Designing a minibinder for an HxlR family regulator

The target is an HxlR family transcriptional regulator from Haloferacales: MAHEHPKYDPAERVAQDAELAELFDILGRPHTTAIVRRFACEAGPWRYSELQETLDISPTTLSKRLAALTEAGIIERESYDEIPPRVEYSTTEKGEALGPAFDELLVWVDSYD

The starting binder is: SLRSRFNYGGFPVEQVERDNVDWHRRKYMEANGIPLSAEPTEADREAITQAMVEEPLADGNSEEAEVMREMAREYFAQ

The two are predicted to dock like this:
């Protein structure tokens, strides 16, 4: 990590703000935090059917959220050639790291209700 | 593939959409105290369909919303 520029850097701040906005766009969709927090508590692997039965989320919404989280590298997907196909999801190191971040946000939320 | 524009977790679009109608029907019936075995009224079916299309419409995806409407119509016409 380059720490040679501790001074104000407008371009770096703009880039950081954009990265945070992108993350919140992903995390702010309905049900996404419930999914990410489930994986932070229990990394997987989870079968799609197990997630669908456990989380009270419509099938199309769950599928879209899992696809977005996979694309973002927060979870990973493994597909097995079976009949019917078996698909499993597991957290990544990136996804595990969000657990403590959510914990801090929850402290903030609780402190200012 | 996860990059398909119809990527519903790798399942066929038609099966996911049919399961989705059933899920929304069950949630609606339970929320309104209606037995799951009861035949939904026309108003019930419209409310169920409206709940289904809420997200794709909010996302500006009118094509997906129309597919969901068609699947709901087929589901309830059985």
């Amino acid at each position: 990590m380059a720490h040679e520029h501790p001074k104000y850097d407008p371009a770096e701040r703009v880039a950081q703000d954009a990265e945070l906005a992108e993350l919140f766009d992903i995390l702010g969709r309905p049900h996404t935090t419930a999914i990410v927090r489930r994986f932070a508590c229990e990394a997987g692997p989870w079968r799609y059917s197990e997630l669908q039965e456990t989380l009270d989320i419509s099938p199309t919404t769950l599928s879209k959220r899992l696809a977005a989280l996979t694309e973002a590298g927060i979870i990973e997907r493994e597909s097995y050639d079976e009949i019917p196909p078996r698909v499993e999801y597991s957290t990544t190191e990136k996804g595990e790291a969000l657990g403590p971040a959510f914990d801090e946000l929850l402290v903030w939320v609780d402190s200012y209700d | 593939s996860l990059r398909s524009r119809f990527n519903y977790g790798g399942f066929p679009v038609e099966q996911v959409e049919r399961d989705n109608v059933d899920w929304h029907r069950r949630k609606y019936m339970e929320a309104n105290g209606i037995p799951l075995s009861a035949e939904p009224t026309e108003a019930d079916r419209e409310a169920i369909t409206q709940a289904m299309v809420e997200e794709p419409l909010a996302d500006g995806n009118s094509e997906e919303a129309e597919v969901m409407r068609e699947m709901a119509r087929e589901y309830f016409a059985q």

All structures and binding effects here are computer predictions, not measurements.

Problem. How would you characterise the impact of Y8N and W23S on the bound state?

Solution. It is predicted to be greatly destabilised. Binder loop residue Y8 lies against target T60 and S63, and W23 in helix 1 covers target D56 through P59. Small polar side chains probably cannot replace these rings, and no reliable pose emerges. The starting binder remains the template, the best design so far.

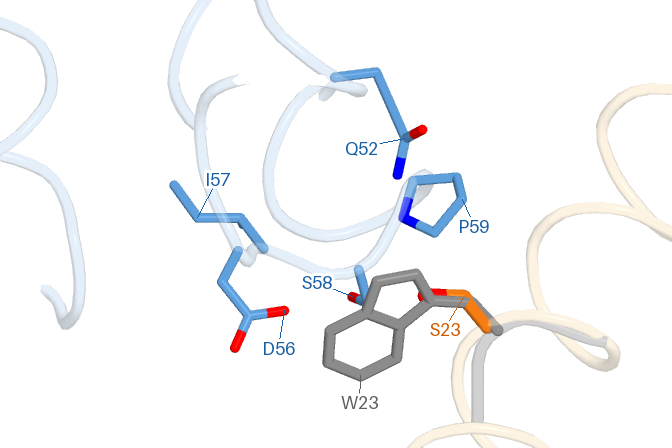
W23S overlaid on the template's pose near target D56, I57, S58 and P59, with the old side chain gray, the new orange and the target blue. These views use one predicted model apiece and draw its polar contacts as dashes; the text goes by what most predictions agree on, which may be fewer bonds.

Problem. Do R3Y, F11M, N20K and E55D make a better or a worse binder?

Solution. A far worse one is predicted, with no dependable pose. In the template, F11 rests on target Y48, N20 hydrogen-bonds to target T60, and E55 in helix 2 pairs with target R29, K64 and R65. Any of these could account for the drop.

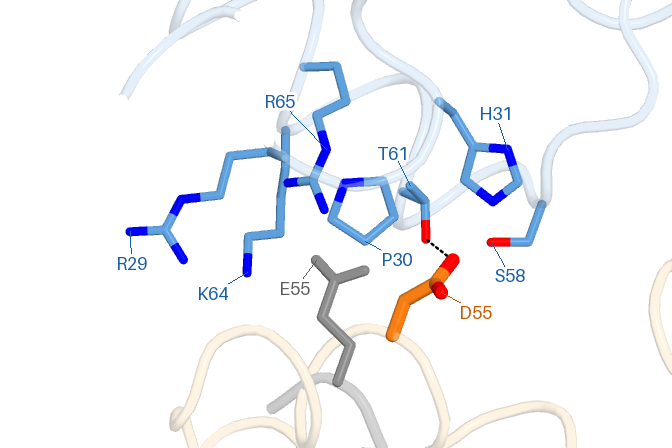
E55D beside target R29, T61, K64 and R65.

Problem. What do L2M, R3K, G9E and E55I do to binding?

Solution. They weaken predicted binding. Isoleucine 55 touches target P30 and T61 but cannot keep glutamate's salt bridges or hydrogen bond. E9 pairs with target R47, yet the binder shifts, pulling Y8 off target T60 and F11 off target Y48. The gains apparently fall short of the losses.

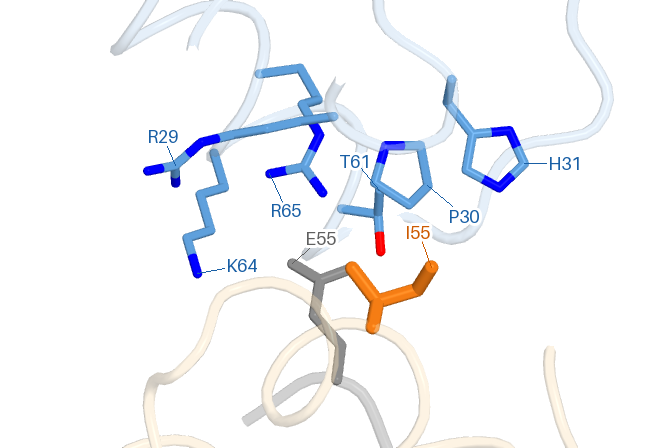
E55I beside target P30, T61, K64 and R65.

Problem. How do E55D and D59Q affect the bound state?

Solution. The model destabilises it. The shorter D55 keeps target K64 and R65 but loses R29 and T61, while neutral Q59 gives up its salt bridge to target R29 and the pose moves. This basic patch seems to need both charge and reach.

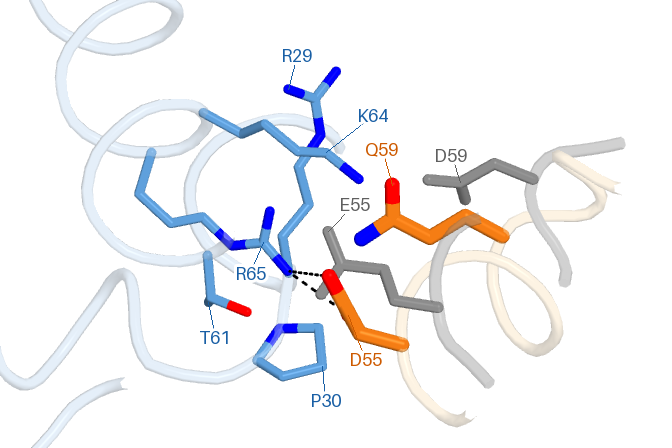
E55D and D59Q near target R29, K64 and R65.

Problem. Is the binder better or worse with E17Q and R45I?

Solution. Better, by prediction. Q17 in helix 1 only grazes target T60, and position 45 in helix 2 stays out of contact, so the benefit may be indirect. Binder Y8 gains packing on target K64, F11 on target V87 and D19 on target P59. This mutant becomes the template.

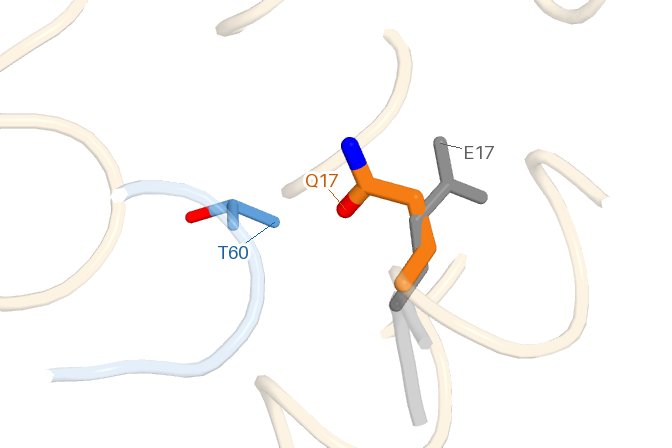
E17Q near target T60.

Problem. What happens to binding with Y8L, G9D, D19I and E64S?

Solution. Predicted binding weakens sharply. L8 loses tyrosine's packing on target T60, S63 and K64, S64 in helix 3 loses the salt bridge to target K64, and I19 hardly reaches target P59. D9 hydrogen-bonds to target S63 and Y89, but the shifted pose also costs binder F11 and V16 some packing.

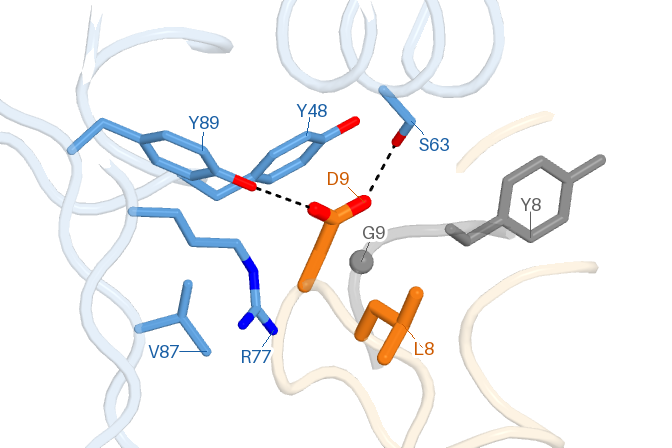
G9D and Y8L near target Y48, S63, R77 and Y89, with the template overlaid on the mutant's pose.

Problem. What impact do Y8W, F11S, E64Y and M68V have on the bound state?

Solution. A large destabilisation is computed. Neither W8 nor S11 holds a steady contact, so a larger ring at 8 does not guarantee packing. In helix 3, Y64 cannot form the salt bridge to target K64, and V68 loses methionine's contact with target T60.

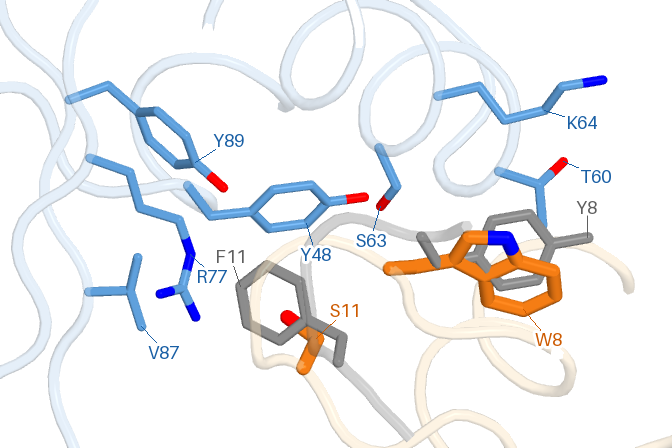
Y8W and F11S near target Y48, T60, S63 and V87.

Problem. Would G10A, H24M, E55D and E64L give a better or a worse binder?

Solution. A much worse one is expected, and its pose is uncertain. Binder G10 and H24 only brush the target, whereas E55 and E64 both pair with target K64. Shortening one acid and removing the other is a plausible cause.

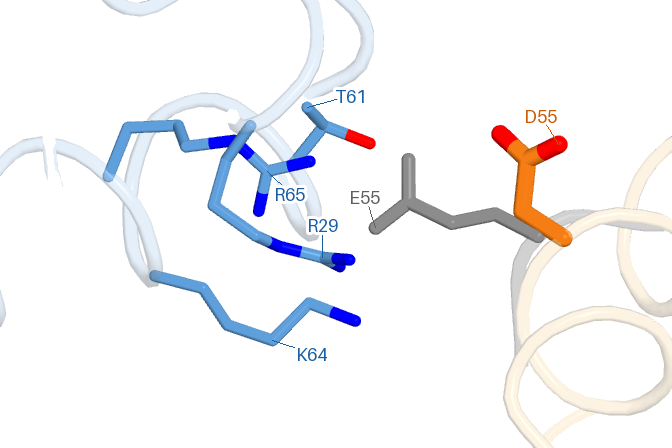
E55D overlaid on the template's pose near target T61, K64 and R65.

Problem. What do N7Y and V16E do to binding?

Solution. Nothing notable; predicted binding holds steady. E16 trades valine's packing on target P59 and T60 for a hydrogen bond to target S63. As the pose shifts, the backbone bond to target R77 passes from binder G9 to Y7, and Y8 moves onto target Y48 and A67. The exchanges seem to cancel, and the template stays.

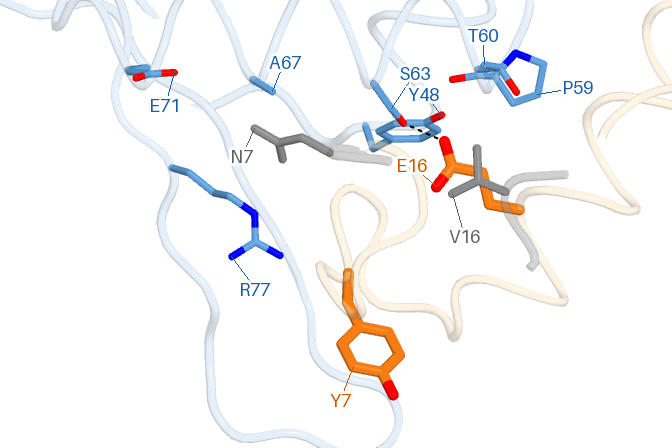
V16E and N7Y near target P59, T60, S63 and R77.

Problem. How would you describe the bound state after Y8F, N20S, M29N and T41S?

Solution. It is modelled as less stable. F8, lacking the hydroxyl, keeps target S63 and K64 but loses T60. S20 preserves asparagine's contacts with target P59 and T60, and binder positions 29 and 41 make none. The loss at 8 may matter, though it is not isolated.

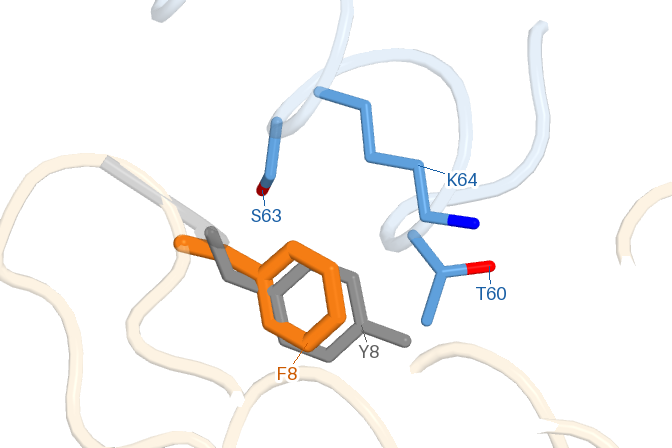
Y8F beside target T60, S63 and K64.

Problem. Could you assess whether F11Y, W23L, E55Y and M68N make a better or a worse binder?

Solution. Far worse, in a prediction that finds no convincing pose. All these positions touch the target in the template. Leucine offers less surface than tryptophan for target D56 through P59, and tyrosine 55 brings no charge to target K64 and R65, but the blame cannot be divided.

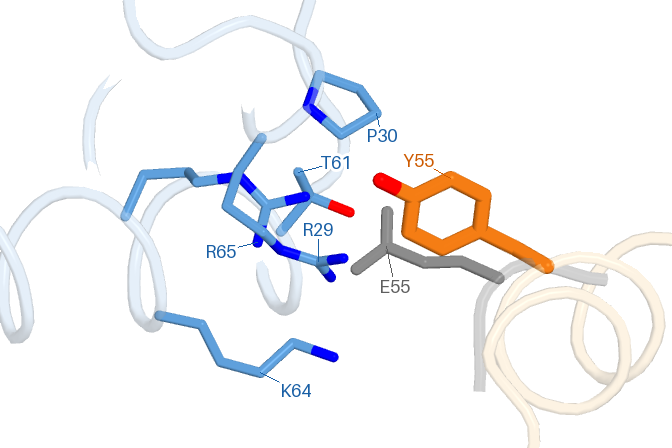
E55Y overlaid on the template's pose near target T61, K64 and R65.

Problem. How does binding respond to Y8L, F11H, D59E and E64Y?

Solution. It is predicted to weaken greatly. L8 merely skims the target, H11 keeps target Y48 but loses V87, and Y64 drops the salt bridge to target K64. E59 picks up that lysine while keeping target R29, which apparently cannot offset the poorer loop packing.

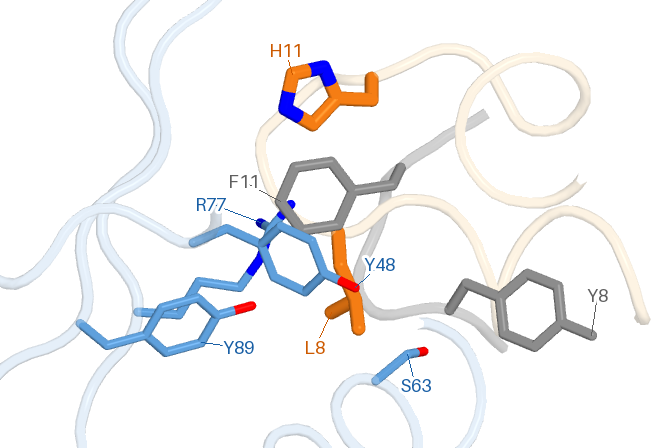
Y8L and F11H near target Y48, S63, R77 and Y89, with the template overlaid on the mutant's pose.

Problem. What becomes of the bound state with V16T, N20Y, D59G and E64D?

Solution. It is heavily destabilised in the model, leaving no trustworthy pose. Binder V16 and N20 sit against target P59 and T60, where tyrosine may be too bulky. Glycine 59 also removes the acid facing target R29 and may loosen helix 2.

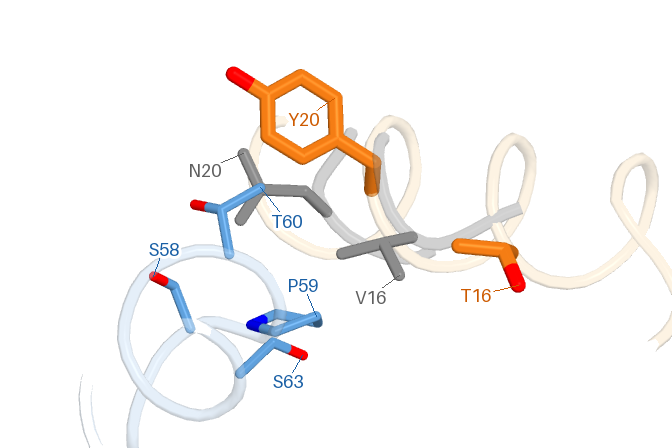
N20Y and V16T overlaid on the template's pose near target P59 and T60.

Problem. Do P12D, V13P, E39P and P56A leave the binder better or worse?

Solution. Better, as computed, although none of these residues touches the target. Moving prolines may adjust the binder's backbone: D59 gains a salt bridge to target K64 and a backbone hydrogen bond to target R29. Binder E55 exchanges its salt bridges for a hydrogen bond to target S58, and M68 leaves target T60. All these substitutions enter the template.

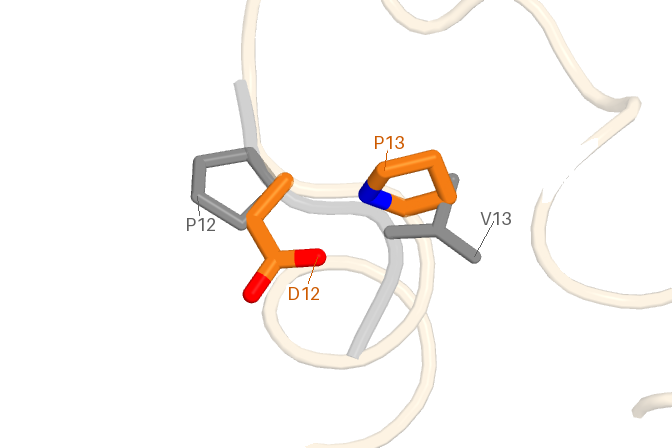
P12D and V13P, with no target residue close enough to draw.

Problem. What do F11K, S37D, M52L and S62P do to binding?

Solution. They weaken predicted binding severely. K11 loses phenylalanine's packing on target Y48 and V87, a surface probably ill suited to a charge. Nearby, binder Y8 loses target T60 and K64, and G9 loses target R77. The other substitutions make no contact but could affect the fold.

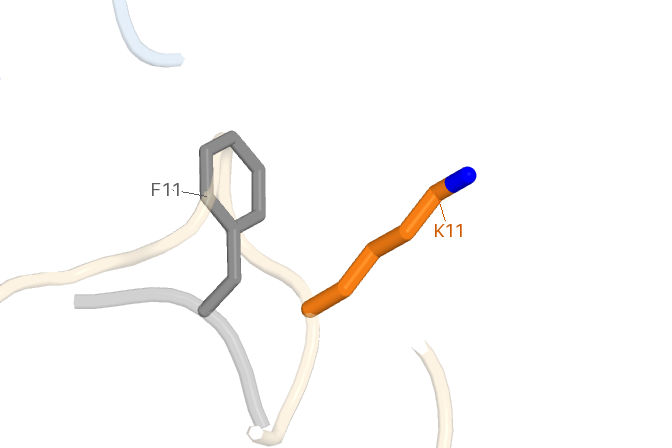
F11K with the template overlaid on the mutant's pose and no target residue close enough to draw.

Problem. How would you characterise the bound state with E63L and E66I?

Solution. It is predicted to be essentially unaltered. Neither helix 3 position touches the target before or after, so the added hydrophobic surface has no partner. The template stays.

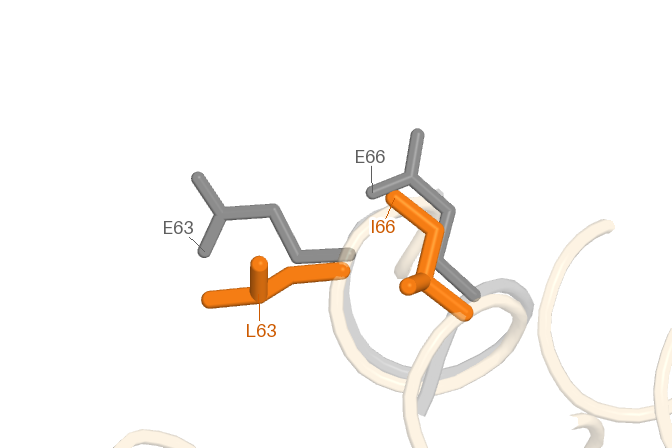
E63L and E66I, with no target residue close enough to draw.

Problem. Is a mutant with N7Y, Y8H, N20S and D59T a better or a worse binder?

Solution. A far worse one is predicted. H8 loses all of tyrosine's packing, and T59 replaces salt bridges to target R29, K64 and R65 with hydrogen bonds to K64 alone. Y7 reaches target P85, while S20 keeps target T60 but loses S58. The losses at 8 and 59 are the likeliest causes.

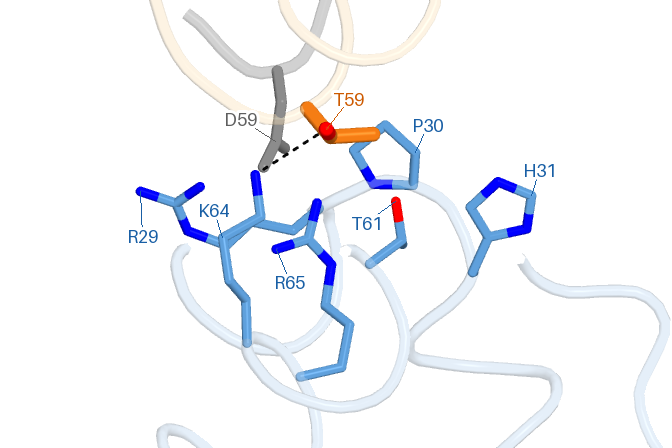
D59T beside target R29, K64 and R65.

Problem. What is the effect of N20T, W23A, K27E and D59E on binding?

Solution. Predicted binding is much weaker, with no settled pose. Alanine removes the ring covering target D56 through P59, and E27 puts a like charge where lysine paired with target D56. Threonine may also miss the hydrogen bonds binder N20 makes to target S58 and T60.

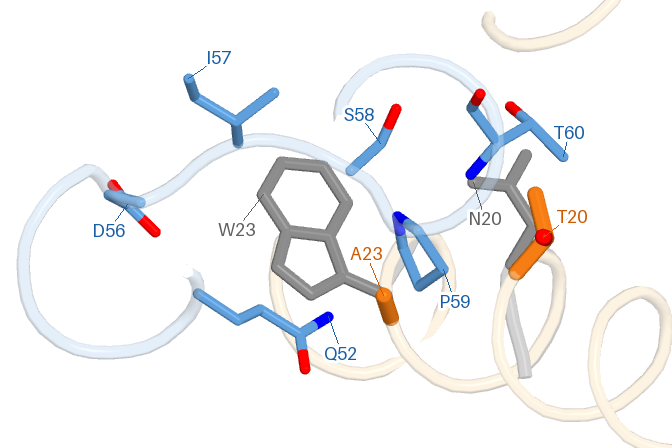
N20T and W23A overlaid on the template's pose near target D56, S58, P59 and T60.

The best design carries P12D, V13P, E17Q, E39P, R45I and P56A. It is predicted to bind far better than the start, with a confidently modelled interface: SLRSRFNYGGFDPEQVQRDNVDWHRRKYMEANGIPLSAPPTEADIEAITQAMVEEALADGNSEEAEVMREMAREYFAQ

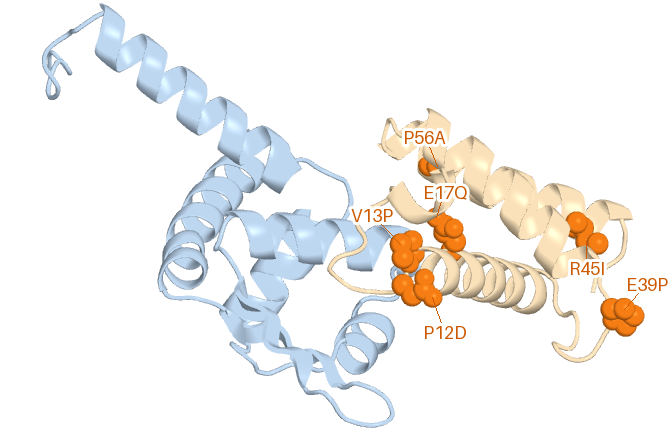
The final complex, with the target pale blue, the binder pale orange and side chains that differ from the start as orange spheres.

In the binder's loop, the predictions favor tyrosine at 8 against target T60, S63 and K64, glycine at 9 with its backbone bonded to target R77, and phenylalanine at 11 on target Y48 and V87. In helix 1 they favor compact residues, V16, D19 and N20, around target P59 and T60, with N20 supplying hydrogen bonds. Binder W23 provides a broad ring over target D56 through P59, and K27 a positive charge for target D56.

They also favor acids on helices 2 and 3: E55 hydrogen-bonding to target S58 and T61, D59 pairing with target R29, K64 and R65, and E64 with target K64. They argue against replacing these acids or the aromatic residues, or putting bulk at 20, though such substitutions always came in groups. The predicted gains come from keeping these contact residues and changing positions at or beyond the edge of the interface.